# Side-chain swaps in a nanobody against a putative bacterial endonuclease

The starting design was a 124-residue nanobody that had no well-defined position on its target, a putative endonuclease from bacteria.

Target sequence: MFYVYILKSEKDGNLYTGYTNNLKRRIEEHNSGKSTSTKLRKPFELIYYEAYKLREDATHREKMLKEHGRSLGGLKRRISKSLKS

Starting nanobody: QVQLVESGGGLVQPGGSLRLSCVASGFEGILGDQHSMGWFRQAPGKEREGLSLISLNEEGRTSYSDSVKGRFTISRDNAKNTVYLQMNSLKPEDTAVYYCVAFVNGLGPEPDYWGQGTQVTVSS

Structure prediction before any mutation:
């Protein structure tokens, strides 16, 4: 399974969209703060994820969320309570 | 197109202060209403180091690296699309090129945009 996920930074309140085949490991990697960018923004909270059988479907969805404000805006309306928690 | 323009760098004595400014333009056509700006630096022969972030949403949250916490203060003026870095108690190890950066909400964990940089030199 391939996952498209949304994290929220507790430091800045902003979102990050990513894709992975191992969701638990990827979230742990982000929260370890190995890069200078994630070090300033950790901890990250998992807000939402989707699962796809095929990698190509997951990468297409990730691209849509990252590049099309309507796609991300629509998702944010669907999960508005999760974004505030 | 997005542009980040830094100013306020220069030569200063140890213990002195500088205030950096970053004017942002071109974000209107990029993405959503939630983004952050901040400052990175790179000293000669060293890796880039993240220093501070400020969220440009209504909460205005800030964060600082341990190396500058208590000495540097990030702030913003939304009316001027400007972010500031007040640097106090400067040390020779603060000598670096300072970059304004922007994180566009929803894209990635790394800065999406970088300014050209401004030199800060702390020496007697």
């Amino acid at each position: 399974m391939f996952y498209v996920y949304i994290l929220k930074s507790e430091k800045d309140g902003n979102l990050y969209t990513g894709y992975t085949n191992n969701l638990k490991r990827r979230i742990e990697e982000h929260n370890s703060g190995k890069s200078t960018s994630t070090k300033l923004r950790k901890p990250f909270e998992l807000i939402y994820y989707e699962a796809y059988k095929l990698r190509e479907d997951a990468t297409h969805r990730e691209k849509m969320l990252k590049e099309h404000g309507r796609s991300l805006g629509g998702l944010k309306r669907r999960i508005s309570k999760s974004l505030k928690s | 197109q997005v542009q980040l323009v830094e100013s306020g760098g220069g030569l200063v004595q140890p213990g002195g202060s500088l205030r950096l400014s970053c004017v942002a333009s071109g974000f209107e056509g990029i993405l959503g209403d939630q983004h952050s700006m901040g400052w990175f630096r790179q000293a000669p022969g060293k890796e880039r180091e993240g220093l501070s972030l400020i969220s440009l949403n209504e909460e205005g949250r800030t964060s600082y690296s341990d190396s500058v916490k208590g000495r540097f203060t990030i702030s913003r003026d939304n009316a001027k699309n400007t972010v500031y870095l007040q640097m106090n108690s400067l040390k020779p190890e603060d000598t670096a090129v300072y970059y304004c950066v922007a994180f566009v909400n929803g894209l990635g964990p790394e800065p999406d945009y970088w300014g050209q940089g401004t030199q800060v030199t702390v020496s007697s």

All structures and outcomes here were computed from predicted interfaces, not measured. Numbering runs sequentially along each chain, without an antibody scheme, and every swap was in the nanobody.

## 1. Positions 32 and 111

Swapping G to K at position 32 and P to Y at position 111 likely made a better binder than the start. The nanobody now had a defined pose, with Y111 in CDR3 resting against target K66, while K32 in CDR1 found no lasting partner. That points to the tyrosine, although this mutant did not separate the swaps. It became the working design.

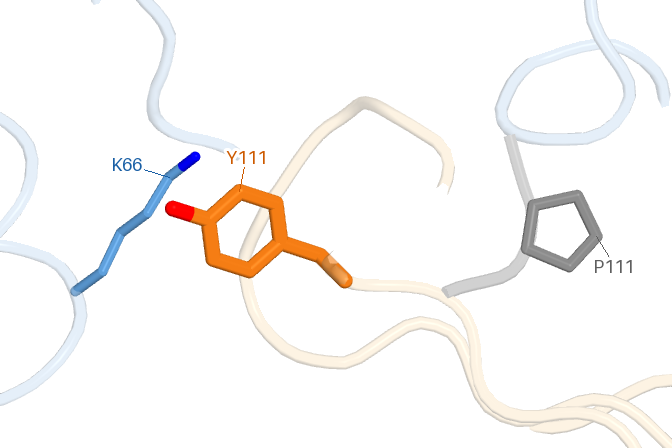
P to Y at position 111 beside target K66, with the old binder laid onto the new pose, the old side chain gray, the new one orange and the target blue. Each close-up shows one of several predicted models, with close polar atoms joined by dashes; a bond that most other predictions lack is treated as absent in the text.

## 2. Position 107

If tested, L to F at position 107 should come out far ahead of the working design. The CDR3 leucine had touched target Y16, H30, T38 and F44. Phenylalanine gave up T38 but also reached target Y5, L7 and T17, suggesting that the ring filled this largely aromatic patch more fully. Backbone hydrogen bonds also formed from binder D33 to target L15 and binder N105 to target T17, along a target strand. The swap was kept.

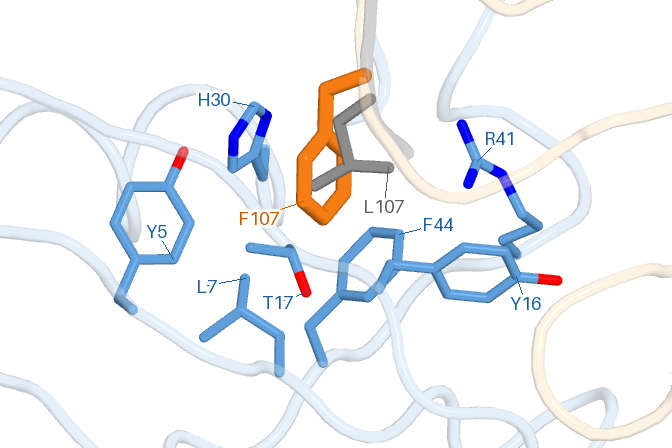
L to F at position 107 among target Y5, L7, Y16, H30 and F44.

## 3. Positions 32, 61 and 103

The mutant with K to T at position 32, R to N at position 61 and F to S at position 103 was predicted to bind much worse. It had no settled pose. K32 had only grazed target N14, but R61 had hydrogen-bonded to the backbone of target E10 and lain along K11 and D12, and F103 had covered target S37, L40 and R41. Shorter side chains plausibly fell short of those surfaces.

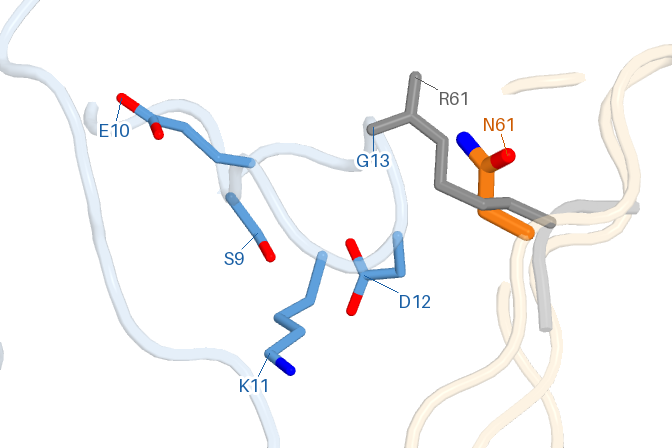
R to N at position 61 near target E10, K11 and D12.

## 4. Positions 105 and 107

The expectation for N to G at position 105 with F to T at position 107 was greatly weakened binding. N105 had bonded to the backbones of target T17 and K66, and F107 had filled the aromatic patch. The mutant could not be placed reliably. Glycine may have loosened the loop, and threonine offered little nonpolar surface.

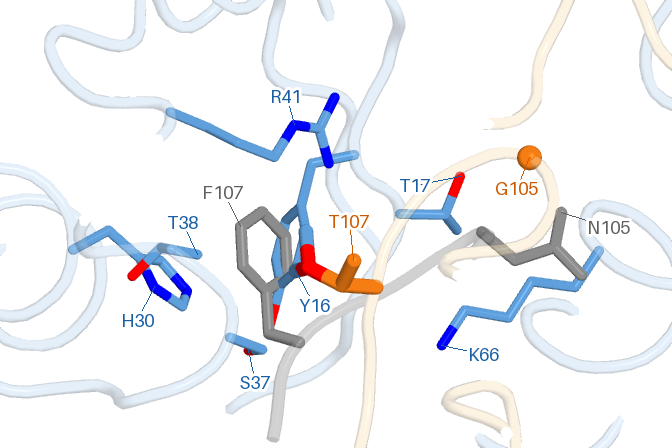
N to G at position 105 and F to T at position 107, with target Y16, T17, H30 and K66.

## 5. Positions 36 and 57

In the modelled complex, S to V at position 36 with N to F at position 57 sharply reduced affinity. S36 had hydrogen-bonded to target D12 and Y16, and N57 to target N14. No clear pose remained, perhaps because larger, greasy side chains suited this polar surface poorly.

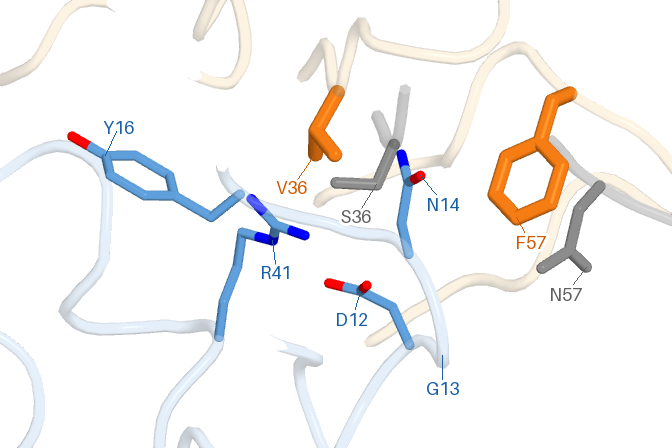
S to V at position 36 and N to F at position 57, facing target D12, N14 and Y16.

## 6. Position 35

Applied to the working design, H to I at position 35 was computed to be about neutral. Both residues bonded to target N14 through their own backbone, which may explain the tolerance. Nearby, binder S36 gained a bond to target N14, while binder L53 lost contact with target D12 and R41. The working design stayed as it was.

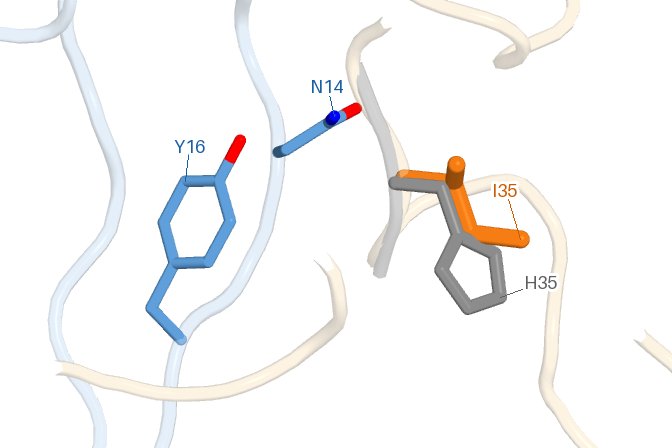
H to I at position 35 beside target N14 and Y16.

## 7. Positions 31 and 112

Swapping L to I at position 31 and D to L at position 112 gave a far poorer predicted binder. L31 had rested on target G69, and D112 had hydrogen-bonded to target S37. The pose became uncertain. A leucine side chain cannot make that bond, though either swap could have contributed.

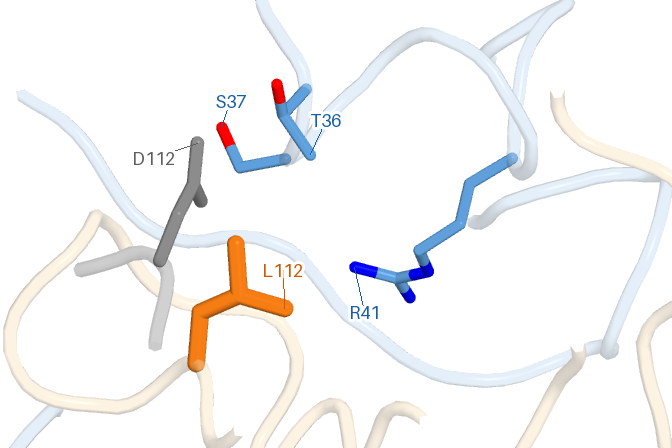
D to L at position 112 near target T36, S37 and R41.

## 8. Position 111

If tested, Y to P at position 111 should fall far behind the working design. Tyrosine had both leaned on target K66 and hydrogen-bonded to it, and restoring proline alone left no dependable pose. Proline lacks the reach and the hydroxyl for those contacts, and may also have constrained the loop.

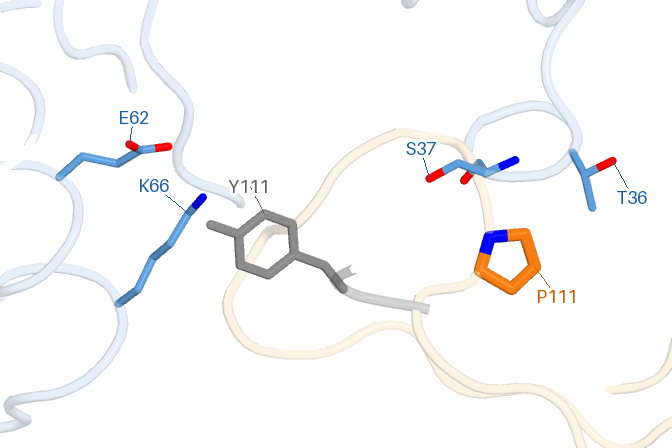
Y to P at position 111, laid onto the earlier pose, with target S37, E62 and K66.

## 9. Positions 32, 53 and 107

The mutant with K to H at position 32, L to Y at position 53 and F to T at position 107 was predicted to bind far worse. Its placement was unresolved. K32 had been peripheral, whereas L53 had nestled against target K11, D12, L40 and R41, where tyrosine may have been too bulky. Threonine again took the ring out of the aromatic patch.

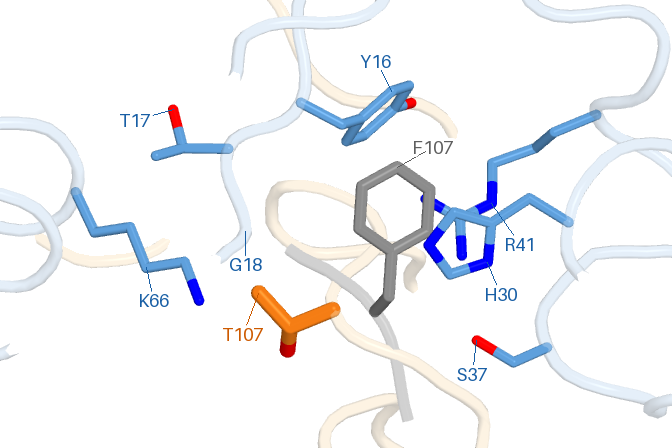
F to T at position 107, laid onto the earlier pose, near target Y16, T17 and H30.

## 10. Position 111

Y to F at position 111 was expected to weaken binding greatly. The ring still lay against target K66, but the hydrogen bond to it disappeared, as did the backbone bond between binder D33 and target L15. Since only a hydroxyl was removed, that group appeared to help hold the wider interface in place.

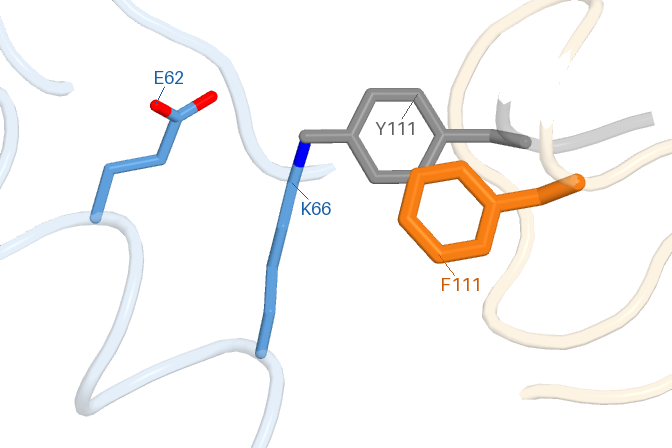
Y to F at position 111 beside target E62 and K66.

## 11. Positions 57 and 111

For the complex, N to T at position 57 with Y to W at position 111 meant a large drop in predicted affinity. The original residues had hydrogen-bonded to target N14 and K66, respectively, and no convincing pose survived. Tryptophan also lacks tyrosine's hydroxyl, but the shorter threonine could have shared the blame.

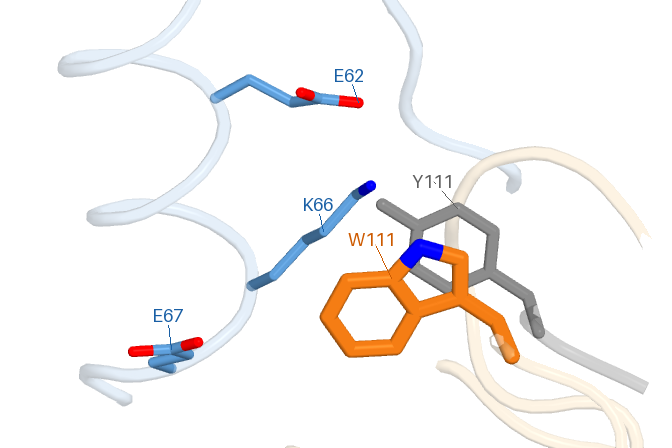
Y to W at position 111 near target E62, K66 and E67.

## 12. Positions 57 and 108

Applied together, N to H at position 57 and G to H at position 108 strongly disfavored modelled binding. N57 had bonded to target N14, and the G108 backbone to target S37. The mutant found no definite position, possibly because histidine rings crowded these close approaches.

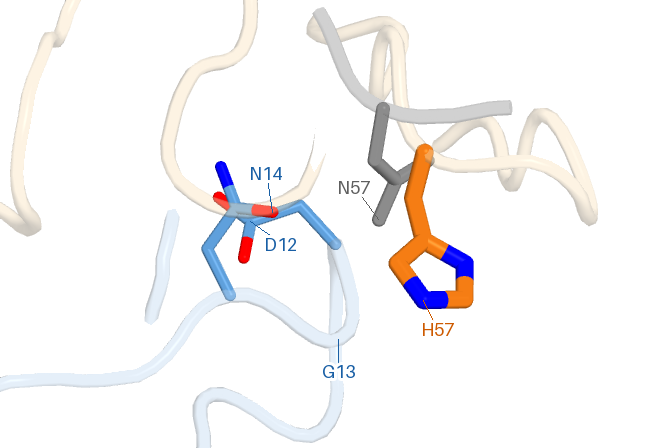
N to H at position 57 beside target D12, G13 and N14.

## 13. Positions 35, 105 and 107

Swapping H to I at position 35, N to A at position 105 and F to I at position 107 gave a better predicted binder. I35 and A105 retained the backbone-mediated bonds to target N14 and T17. A105 still touched target K66 but no longer bonded to it, and I107 covered a smaller patch of target Y16, H30 and F44.

Elsewhere, binder Q34 gained a bond to the target K66 backbone, S36 bonded to target N14, and D112 formed a salt bridge with target R41, while F103 left target L40. The gains may have outweighed the losses, though no single swap could be credited. This became the working design.

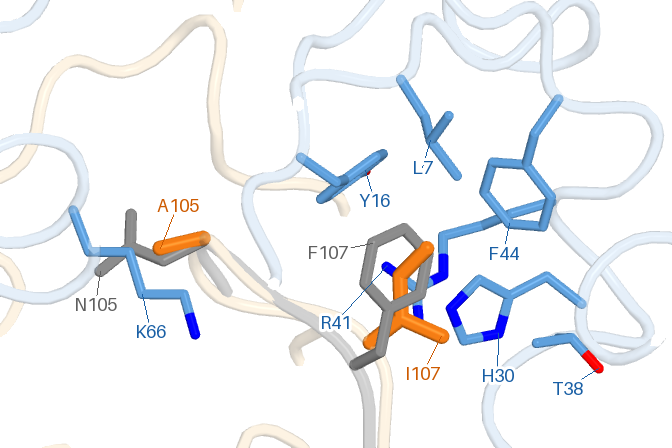
N to A at position 105 and F to I at position 107, with target Y16, H30, F44 and K66.

## 14. Positions 103 and 105

If tested, F to D at position 103 with A to E at position 105 should trail the working design by a wide margin. F103 had lain against target S37 and R41, and A105 against target K66. Despite those basic neighbors, the acidic mutant had no reliable pose, suggesting that opposite charge could not replace a close fit.

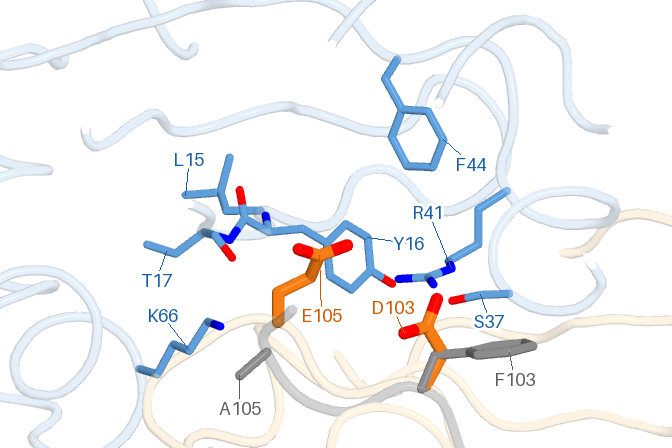
F to D at position 103 and A to E at position 105, laid onto the earlier pose, near target T17, S37, R41 and K66.

## 15. Positions 31, 32 and 108

The mutant with L to I at position 31, K to T at position 32 and G to L at position 108 was computed to bind much worse. I31 and T32 preserved their predecessors' contacts. L108, however, lost the backbone bond to target S37 and merely brushed target R26 and H30. Binder Q34, L53 and W114 also lost their holds on target K66, D12 and T36, respectively. Replacing glycine was the likeliest cause, though it was not isolated.

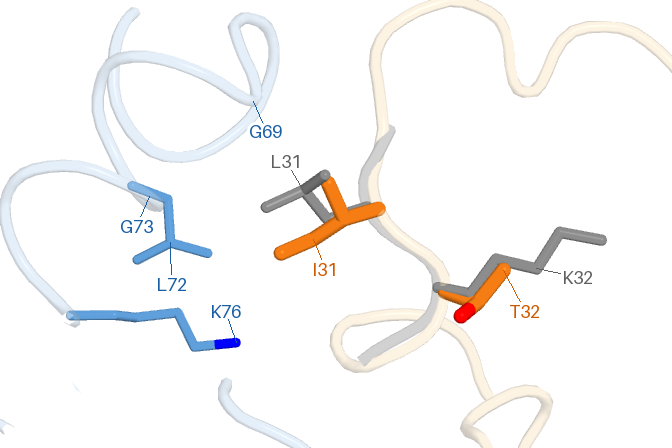
L to I at position 31 and K to T at position 32, near target G69, L72 and K76.

## 16. Positions 103 and 105

The forecast for F to L at position 103 with A to G at position 105 was much weaker binding. L103 still met target S37 and R41, while G105 kept the backbone bond to target T17 but lost touch with K66. Binder G106 lost its bond to target R41, and other contacts shifted. Both the ring and the methyl group may have helped to brace CDR3.

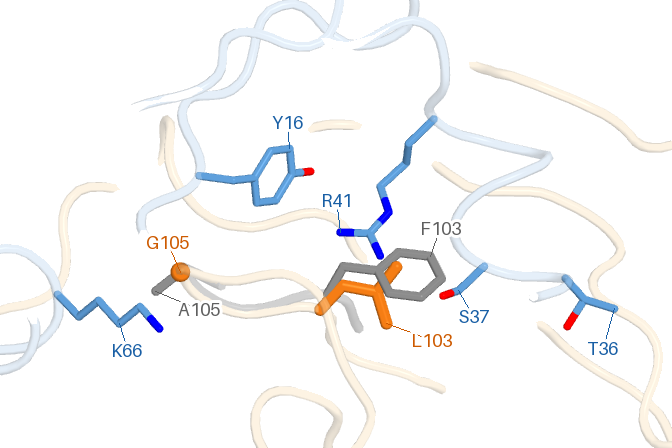
F to L at position 103 and A to G at position 105, with target S37, R41 and K66.

## 17. Positions 36 and 62

In the modelled complex, S to A at position 36 with T to R at position 62 was roughly affinity-neutral. Alanine stayed against target D12 but gave up hydrogen bonds to D12, N14 and Y16. Position 62 had no persistent contact before or after. The contacts did not explain why the loss cost so little. Neither swap was kept.

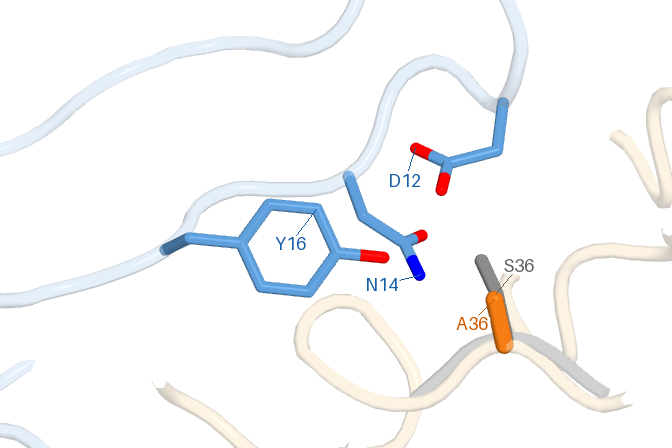
S to A at position 36 facing target D12, N14 and Y16.

## 18. Positions 103 and 109

Applied to the working design, F to Y at position 103 with P to Q at position 109 heavily disfavored predicted binding. F103 had pressed on target S37 and R41, whereas P109 had only skimmed S37. The pose became indistinct. The added hydroxyl may have fitted badly, or the loop may have needed proline's stiffness.

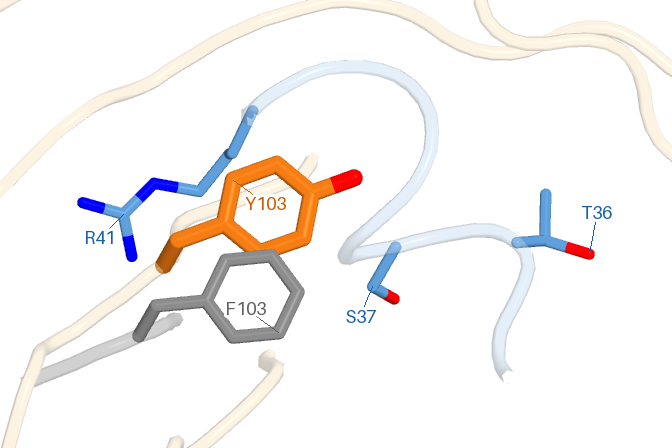
F to Y at position 103 beside target T36, S37 and R41.

## The best design and what the target favors

Mutant 13 ranked best, with predicted binding far above the start. Its differences from the start were K32, I35, A105, I107 and Y111.

Final nanobody: QVQLVESGGGLVQPGGSLRLSCVASGFEGILKDQISMGWFRQAPGKEREGLSLISLNEEGRTSYSDSVKGRFTISRDNAKNTVYLQMNSLKPEDTAVYYCVAFVAGIGPEYDYWGQGTQVTVSS

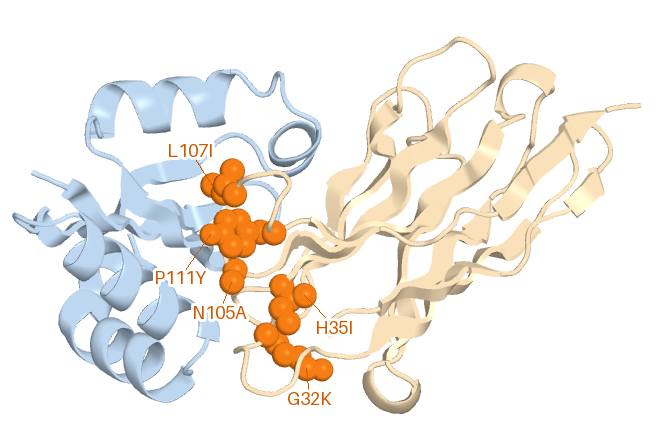
The final complex, with the target pale blue, the binder pale orange and side chains that differ from the start as orange spheres.

The predictions most clearly favored tyrosine at binder position 111, offering target K66 both a ring and a hydroxyl, and a sizeable hydrophobic residue at 107, F or I, against target Y16, H30 and F44. Backbone bonds from binder D33 and A105 secured the target strand at L15 and T17.

Evidence from combined swaps also favored keeping F103 and acidic D112 against target S37 and R41, alanine at 105, glycine at 108, and polar N57 and long, basic R61 along target E10 to N14. Position 35 accepted H or I, and position 36 a small S or A. The predictions argued against P or F at 111 and, less directly, against threonine at 107, glycine at 105, acids at 103 and 105, and extra bulk at 36, 53, 57 or 108.